Side-chain edits in a minibinder against Paracoccus FMN reductase

The target was FMN reductase from Paracoccus.

Target sequence: MVVVASINGSPHKPSRTQHLLAELCAAMGESIALELRLIELSEVATDLFSAPQRCDISAKGESILRQAENAEILIVGTPVYRASYTGLLKQFFDLLDEDCMKGRIAVPVANGETPMHGLMLEHQMRPLFSSIGIVTTSTTLFATQHEISDEGALSRRLRDAAQMTALEAVQMYTMRSCMGLESFSPRSGARQDEGGRGVVSFTSKKPTSRVSP

Starting binder sequence: MPEPTLRILGAAAIDGVRVMLAEIDGELYVLVSDDDATLDAIAAAASRLADDVTPDRLERVGEVAGLTVYRLRPR

Predicted structure:
Amino acid sequence: MVVVASINGSPHKPSRTQHLLAELCAAMGESIALELRLIELSEVATDLFSAPQRCDISAKGESILRQAENAEILIVGTPVYRASYTGLLKQFFDLLDEDCMKGRIAVPVANGETPMHGLMLEHQMRPLFSSIGIVTTSTTLFATQHEISDEGALSRRLRDAAQMTALEAVQMYTMRSCMGLESFSPRSGARQDEGGRGVVSFTSKKPTSRVSP
Amino acid sequence: MPEPTLRILGAAAIDGVRVMLAEIDGELYVLVSDDDATLDAIAAAASRLADDVTPDRLERVGEVAGLTVYRLRPR
Repeated sequence: MVVVASINGSPHKPSRTQHLLAELCAAMGESIALELRLIELSEVATDLFSAPQRCDISAKGESILRQAENAEILIVGTPVYRASYTGLLKQFFDLLDEDCMKGRIAVPVANGETPMHGLMLEHQMRPLFSSIGIVTTSTTLFATQHEISDEGALSRRLRDAAQMTALEAVQMYTMRSCMGLESFSPRSGARQDEGGRGVVSFTSKKPTSRVSP
Repeated sequence: MPEPTLRILGAAAIDGVRVMLAEIDGELYVLVSDDDATLDAIAAAASRLADDVTPDRLERVGEVAGLTVYRLRPR
């Protein structure tokens, strides 16, 4: 069983983003047993902005952050706002513990008005994830507004794309488990880089990497 | 209030209708991402995951995170 966090960065309820996330969750559930954590940032916005520092945020905000930090796969969705992800999503990710997130698998998801908005996934979301060591699937899911009906039905293209992306995420997770890289269990507040290193990870430093400044 | 955590026991799709079977506190639920799906189509897809799912065993109890939630009543 894999722990999956579905994170909806839309400020609206309901949102078109939620249907993309649900489709990916269902597609993953066809391949592997899931413990699914549904995180709707619009419902916890006050908690996430309750203080400037994580140590002072509400207990509810801390709990939401730990649910994401303890997940093995993150499905992260957002509408495109001003050529970017939402401010809610940015705040959520700013509060995450980088040491907990290193090597986690993420699936980038977005919806926007035009196909050009899909560039946000490459120009904004991948850099955000890589900044805290998250590894993304090479495939992503992007939807234009017409590809999601008012009732939330997805086009055939989106359903097929969601299946491919979900399979890639499951394969990345399974491949790491088969290779004995199962040390991806989340760590609350612990720094691992000061302990001994005996575990090889696909997402760890390259052979020529140096400790950054 | 924390976001819900669901134990997903399986998922299936038939004719574009995608369902998940979930367990919460020992009770079974069918989660559907497609608002257009009929109870007959939902029951057909869910029968891949549980025995004897008929439309009359499905009681709509709400929505969570864009998923329509049906309680799967015992026979």

All target–binder structures were modelled, and the binding outcomes drawn from them are predictions, not measurements.

With tryptophan in place of Met20, the binder was predicted to bind far less readily than the starting design. Met20, on the binder's second strand, had rested against Cys25 and Ala26 of a target helix, whereas the mutant could not be placed reliably on the target. A rigid indole probably did not fit where a slender, flexible methionine had. The starting design remained the current lead.

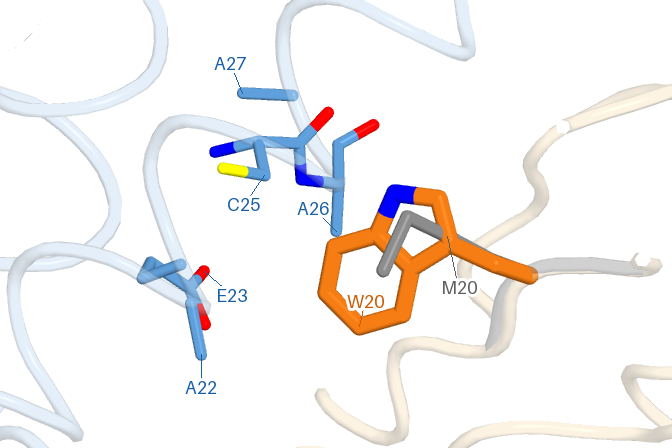
Tryptophan (orange) in place of binder Met20 (gray), laid onto the earlier design's pose, with target Ala22, Glu23, Cys25, Ala26 and Ala27 in blue. Throughout, dashed lines are the polar contacts of just the one model drawn; the text goes by what most predictions agree on, which may be fewer bonds.

Predicted affinity with glutamate in place of binder Asp36 turned out essentially unchanged. Both side chains at this loop position touched target Glu151, so the extra methylene left two negative charges close together. The edit was not kept.

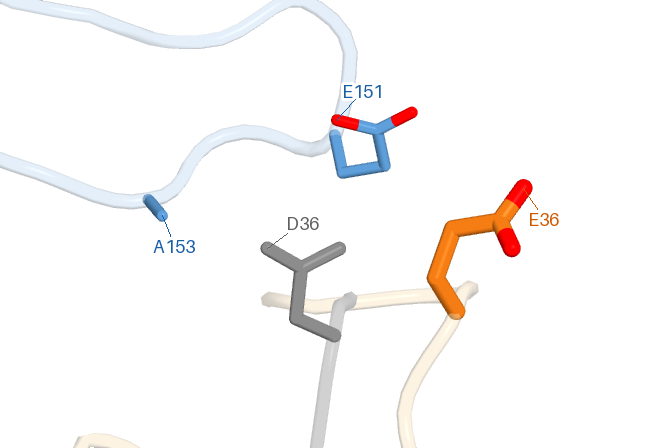
Glutamate in place of binder Asp36, with target Glu151 and Ala153.

A binder mutant with valine in place of Met1, leucine in place of Ala11 and alanine in place of Ser33 looked, as modelled, like a far worse binder than the current lead. It had no dependable bound arrangement and was dropped. Of the two loop residues, Met1 had made no lasting contact and Ser33 had only grazed target His19 and Ala22, while Ala11 on the first strand had sat against target Ala26 and Gly29. Crowding by leucine was a plausible cause, but the edits were not separated.

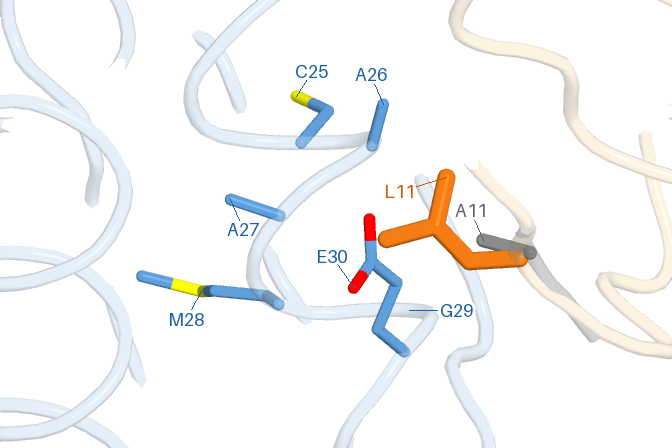
Leucine in place of binder Ala11, laid onto the earlier design's pose, with target Cys25 through Glu30.

Given proline in place of Ser33, the binder was expected to bind the target more readily. Where serine had brushed His19 and Ala22, proline lay against Ala22, Glu23 and Ala26 of the target helix. Its compact nonpolar ring probably suited the alanine face of that helix and may also have stiffened the binder loop. This mutant became the current lead.

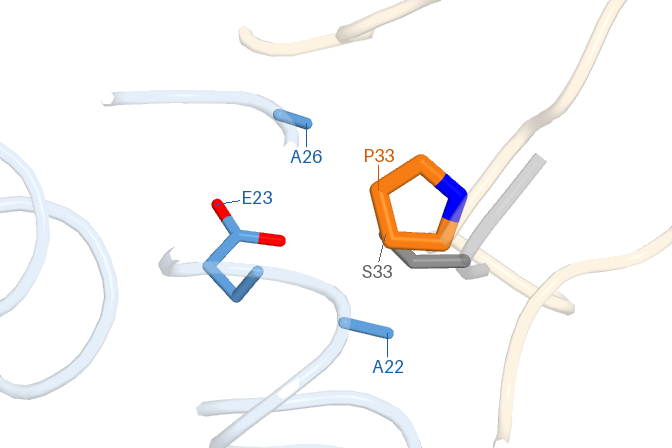
Proline in place of binder Ser33, with target Ala22, Glu23 and Ala26.

Computed affinity with tryptophan in place of binder Val64 was far lower than that of the current lead. Valine, on the fourth strand, had made a hydrophobic contact with target Leu38, and the mutant gave no trustworthy complex. Binder Pro4, Leu6 and Ala65 had also gathered around that leucine in the starting design, which suggested little room for a large ring. Valine was retained.

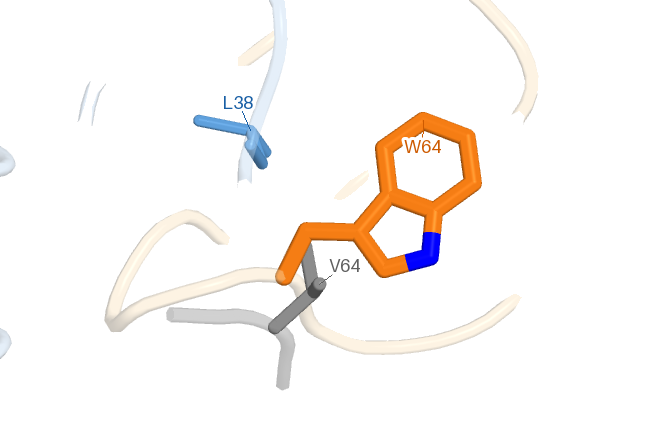
Tryptophan in place of binder Val64, with target Leu38.

The mutant with valine in place of binder Glu3 looked like a better binder than the current lead in the predictions. Glutamate, in the N-terminal loop, had hydrogen-bonded to target Ser63 and Gln67 and leaned on Ile64 and Gln67. Valine gave up those hydrogen bonds but nestled among target Arg37, Leu38, Ile39, Ile64 and Gln67, a largely hydrophobic patch between a strand and a helix. The binder also shifted, and its Ala11 gained a backbone hydrogen bond with target Gly29. Both the nonpolar packing and the new bond may have contributed. The edit was carried forward.

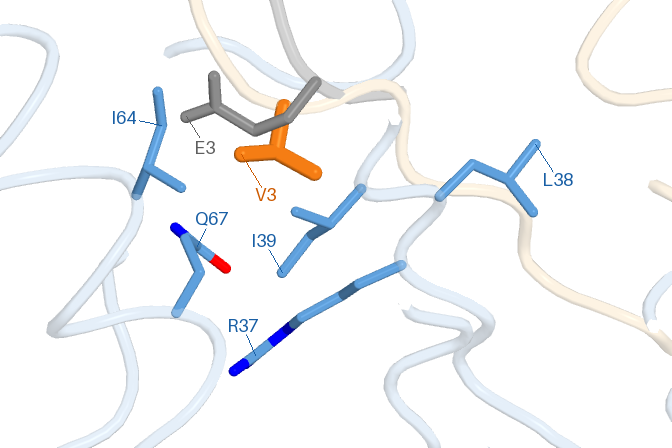
Valine in place of binder Glu3, with the earlier binder laid onto the new pose beside target Arg37, Leu38, Ile39, Ile64 and Gln67.

With histidine in place of Ala11, the binder was predicted to engage the target far less readily. Alanine had touched target Gly29 and Glu30 while bonding to the Gly29 backbone, and no reliable placement emerged for the mutant. So close an approach of two backbones probably left room only for a small side chain, a reading that also fitted the earlier mutant containing leucine here. Alanine stayed.

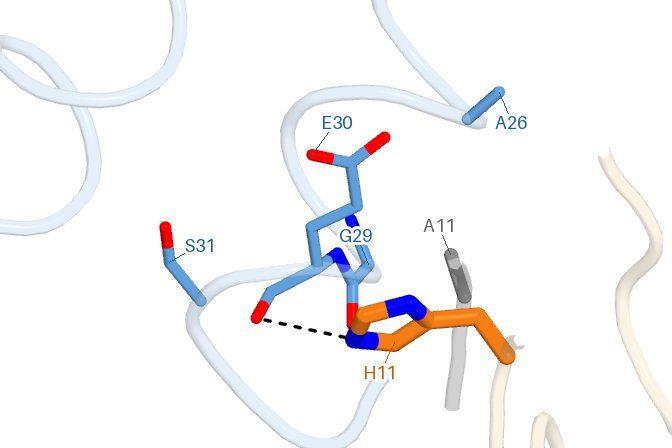
Histidine in place of binder Ala11, with target Ala26, Gly29, Glu30 and Ser31.

Modelled affinity with isoleucine in place of binder Thr5 came out about the same. Threonine, on the first strand, had contacted target Glu35, and isoleucine reached Arg37 as well. Extra nonpolar surface against these charged residues apparently offered little, and the current lead stood.

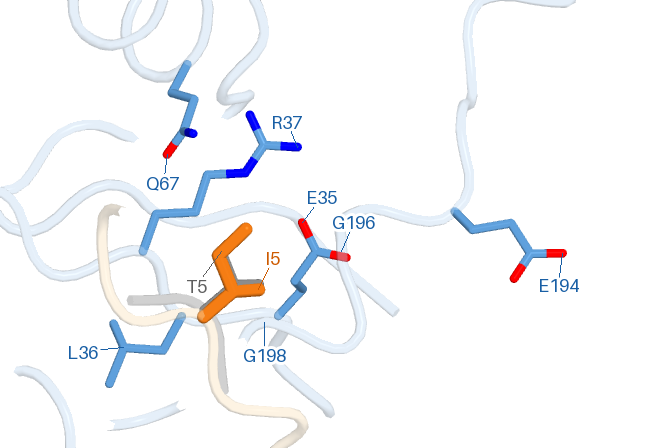
Isoleucine in place of binder Thr5, with target residues including Glu35, Leu36, Arg37 and Gln67.

The mutant with alanine in place of binder Leu6 was predicted to be neither a better nor a worse binder than the current lead. This first-strand position lost its side-chain contacts with target Leu36, Leu38 and Val200 but kept its backbone hydrogen bond with Leu36. The binder shifted, and the bond between its Ala11 and target Gly29 disappeared. The contacts did not explain why these losses cost so little, although backbone pairing may have mattered more than the side chain here. The edit was not adopted.

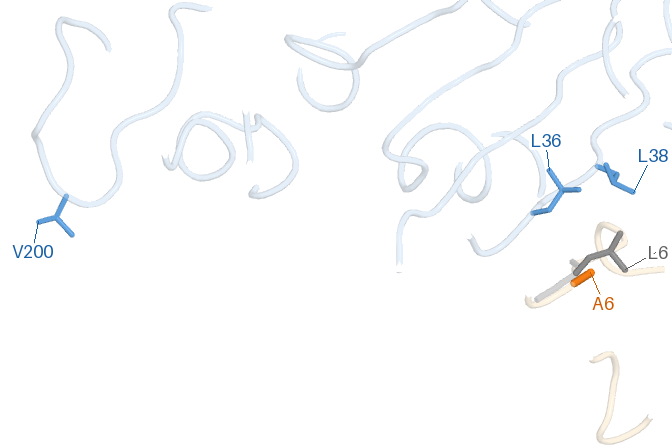
Alanine in place of binder Leu6, with target Leu36, Leu38 and Val200.

Carrying serine in place of its own Met1, the binder was computed to bind more readily. Methionine had only skimmed target Lys60, and serine made no persistent contact, so the interface offered no clear explanation. A small polar residue may simply have suited an exposed chain end. This mutant became the current lead.

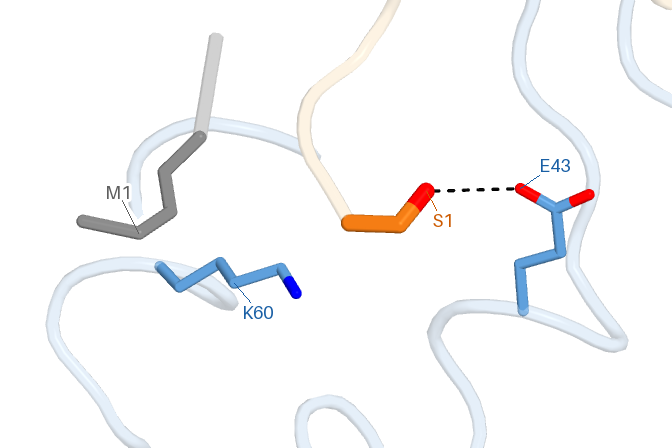
Serine in place of binder Met1, with the earlier binder laid onto the new pose beside target Glu43 and Lys60.

Predicted affinity with leucine in place of binder Val3 turned out lower. Leucine still met target Leu38, Ile39 and Ile64 but no longer touched Arg37 or Gln67. Elsewhere, binder Leu6 and Val61 lost contact with target Val200 and Phe202, respectively, and binder Glu63 lost a backbone hydrogen bond with target Thr203. Hydrophobicity alone thus seemed insufficient at position 3, where the shorter, β-branched valine probably fitted better. Valine was kept.

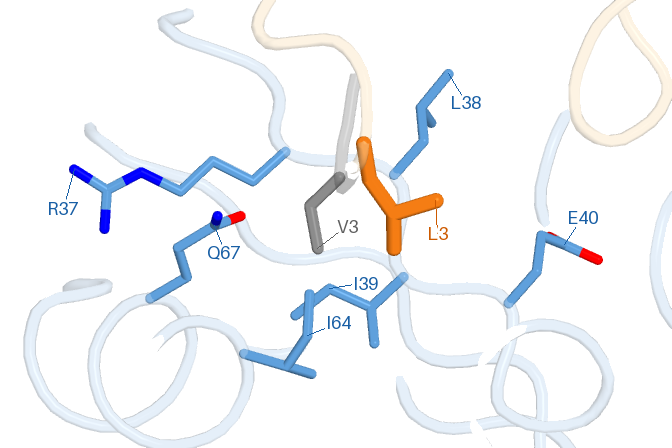
Leucine in place of binder Val3, with target Arg37 through Glu40, Ile64 and Gln67.

As modelled, the mutant with serine in place of binder Arg7 looked like a worse binder than the current lead. Arginine, on the first strand, had lain against the target's Met1, whereas serine made only glancing contact with that residue and target Leu34. The long aliphatic stem of arginine probably supplied packing that serine could not. The edit was discarded.

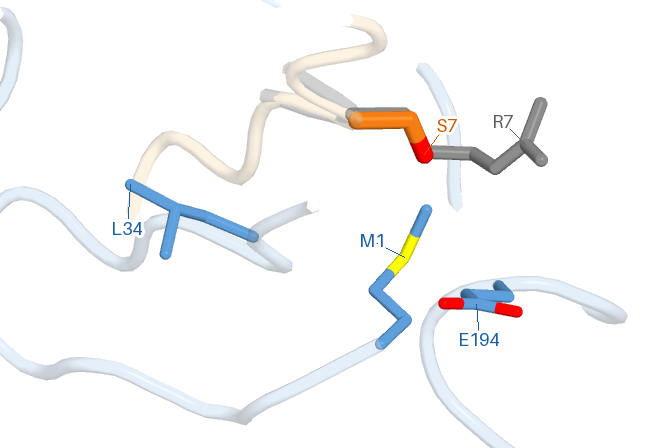
Serine in place of binder Arg7, with target Met1, Leu34 and Glu194.

With valine in place of Ile24, aspartate in place of Tyr29 and proline in place of Asp35, the binder was predicted to bind more readily. Ile24, on the second strand, had contacted target Val200, and Tyr29, on the third, had grazed target Phe202, but neither replacement held a steady contact. In the loop, Asp35 had scarcely reached target Glu151, while proline settled against Glu151, Gly152 and Ala153. Binder Arg18 gained a hydrogen bond to the backbone of target Arg159 and stopped packing against Glu30, and binder Leu6 and Val61 parted from target Val200 and Phe202.

Exchanging a negative charge near target Glu151 for a ring that packed there was a plausible source of the gain, although no edit was tested alone. The result also suggested that the contacts with target Val200 and Phe202 were dispensable. All three edits passed into the current lead.

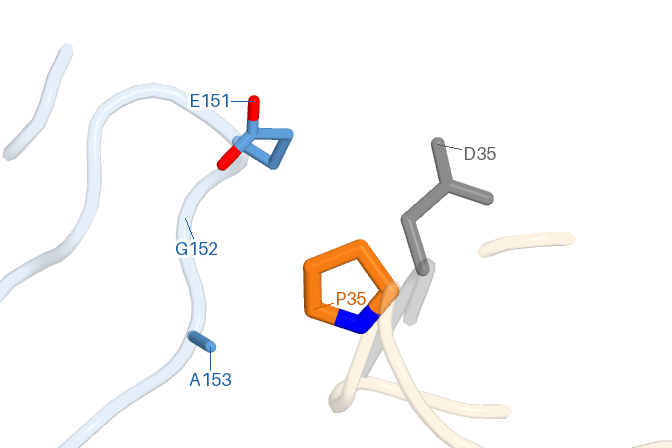
Proline in place of binder Asp35, with target Glu151, Gly152 and Ala153.

Computed affinity with leucine in place of binder Pro2 was roughly unchanged. Proline had touched Lys60 and Ser63 on a target helix, and leucine kept only the Lys60 contact. This loop position near the chain end appeared tolerant, and proline remained.

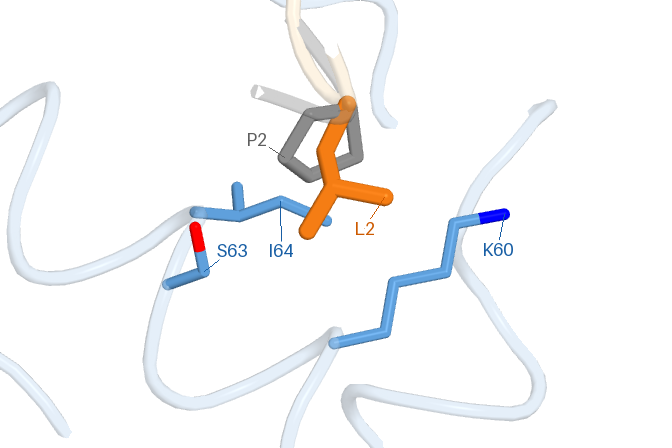
Leucine in place of binder Pro2, with target Lys60, Ser63 and Ile64.

Isoleucine in place of binder Thr5, this time on the updated current lead, gave a mutant that looked neither better nor worse in predicted binding. Isoleucine again added target Arg37 to the Glu35 contact, and binder Arg18 resumed packing against target Glu30. As before, broader contact brought no evident benefit, and the edit was left out.

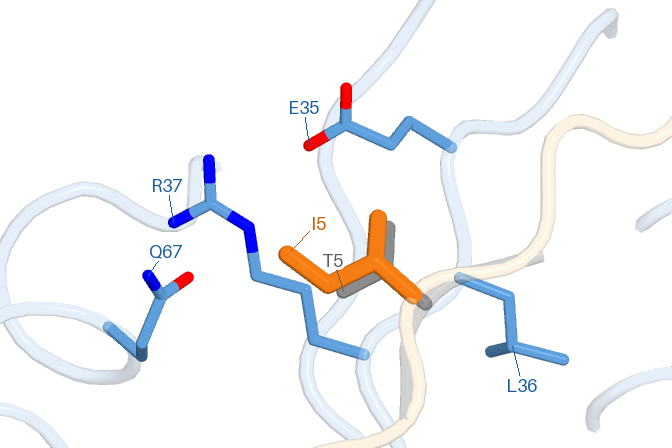
Isoleucine in place of binder Thr5, with target Glu35, Leu36, Arg37 and Gln67.

With serine in place of Pro2, alanine in place of Leu6 and glutamate in place of Asp40, the binder was expected to bind about as before. Serine only brushed target Lys60, Ser63 and Ile64, where proline had rested on the first two. Alanine again kept the backbone bond with target Leu36 while giving up packing against Leu36 and Leu38. Position 40, on the binder's first helix, had no stable target contact with either side chain. Binder Arg18 and Ala65 gained contacts with target Glu30 and Glu40, respectively. The outcome agreed with the tolerance seen for single edits at positions 2 and 6, and none of the three edits was retained.

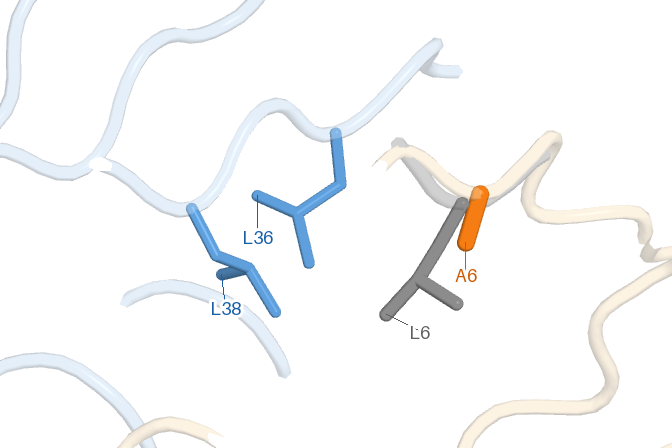
Alanine in place of binder Leu6, with target Leu36 and Leu38.

The best design overall carried serine in place of Met1, valine in place of Glu3, valine in place of Ile24, aspartate in place of Tyr29, and prolines in place of Ser33 and Asp35. It was predicted to bind far better than the starting design, and its interface was modelled with confidence.

Final binder sequence: SPVPTLRILGAAAIDGVRVMLAEVDGELDVLVPDPDATLDAIAAAASRLADDVTPDRLERVGEVAGLTVYRLRPR

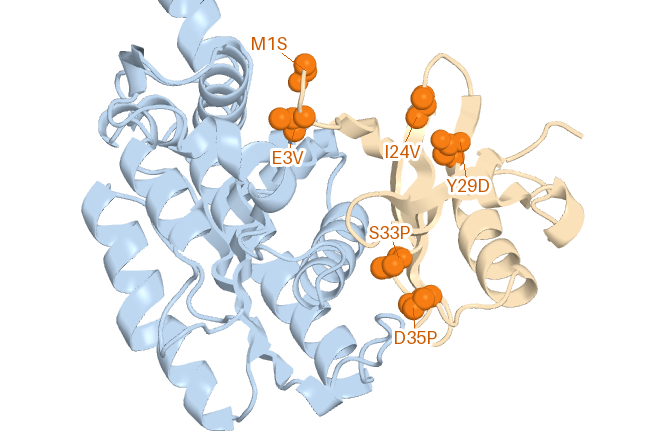
The whole final complex, with the target in pale blue, the binder in pale orange and the side chains that differ from the starting design as orange spheres.

Taken together, the predictions favored a binder that paired its backbone with a target strand, through hydrogen bonds from binder Pro4, Leu6 and Ile8 to target Leu38, Leu36 and Leu34. Along this segment they preferred a compact, β-branched hydrophobic residue at position 3 and the long arginine over serine at position 7, while positions 2, 5 and 6 tolerated the replacements tried. Against the target helix running through Ala22 to Glu30, they favored a small alanine at binder position 11, a flexible methionine at 20 and a proline at 33. Binder Arg18, which was never varied, formed salt bridges there with Glu23 and Glu30. Proline at binder position 35, facing the target loop from Glu151 to Ala153, was favored as part of a combined change.

The predictions weighed most heavily against bulky rings at the closely packed binder positions 11, 20 and 64, and less severely against glutamate or leucine at position 3 and serine at position 7.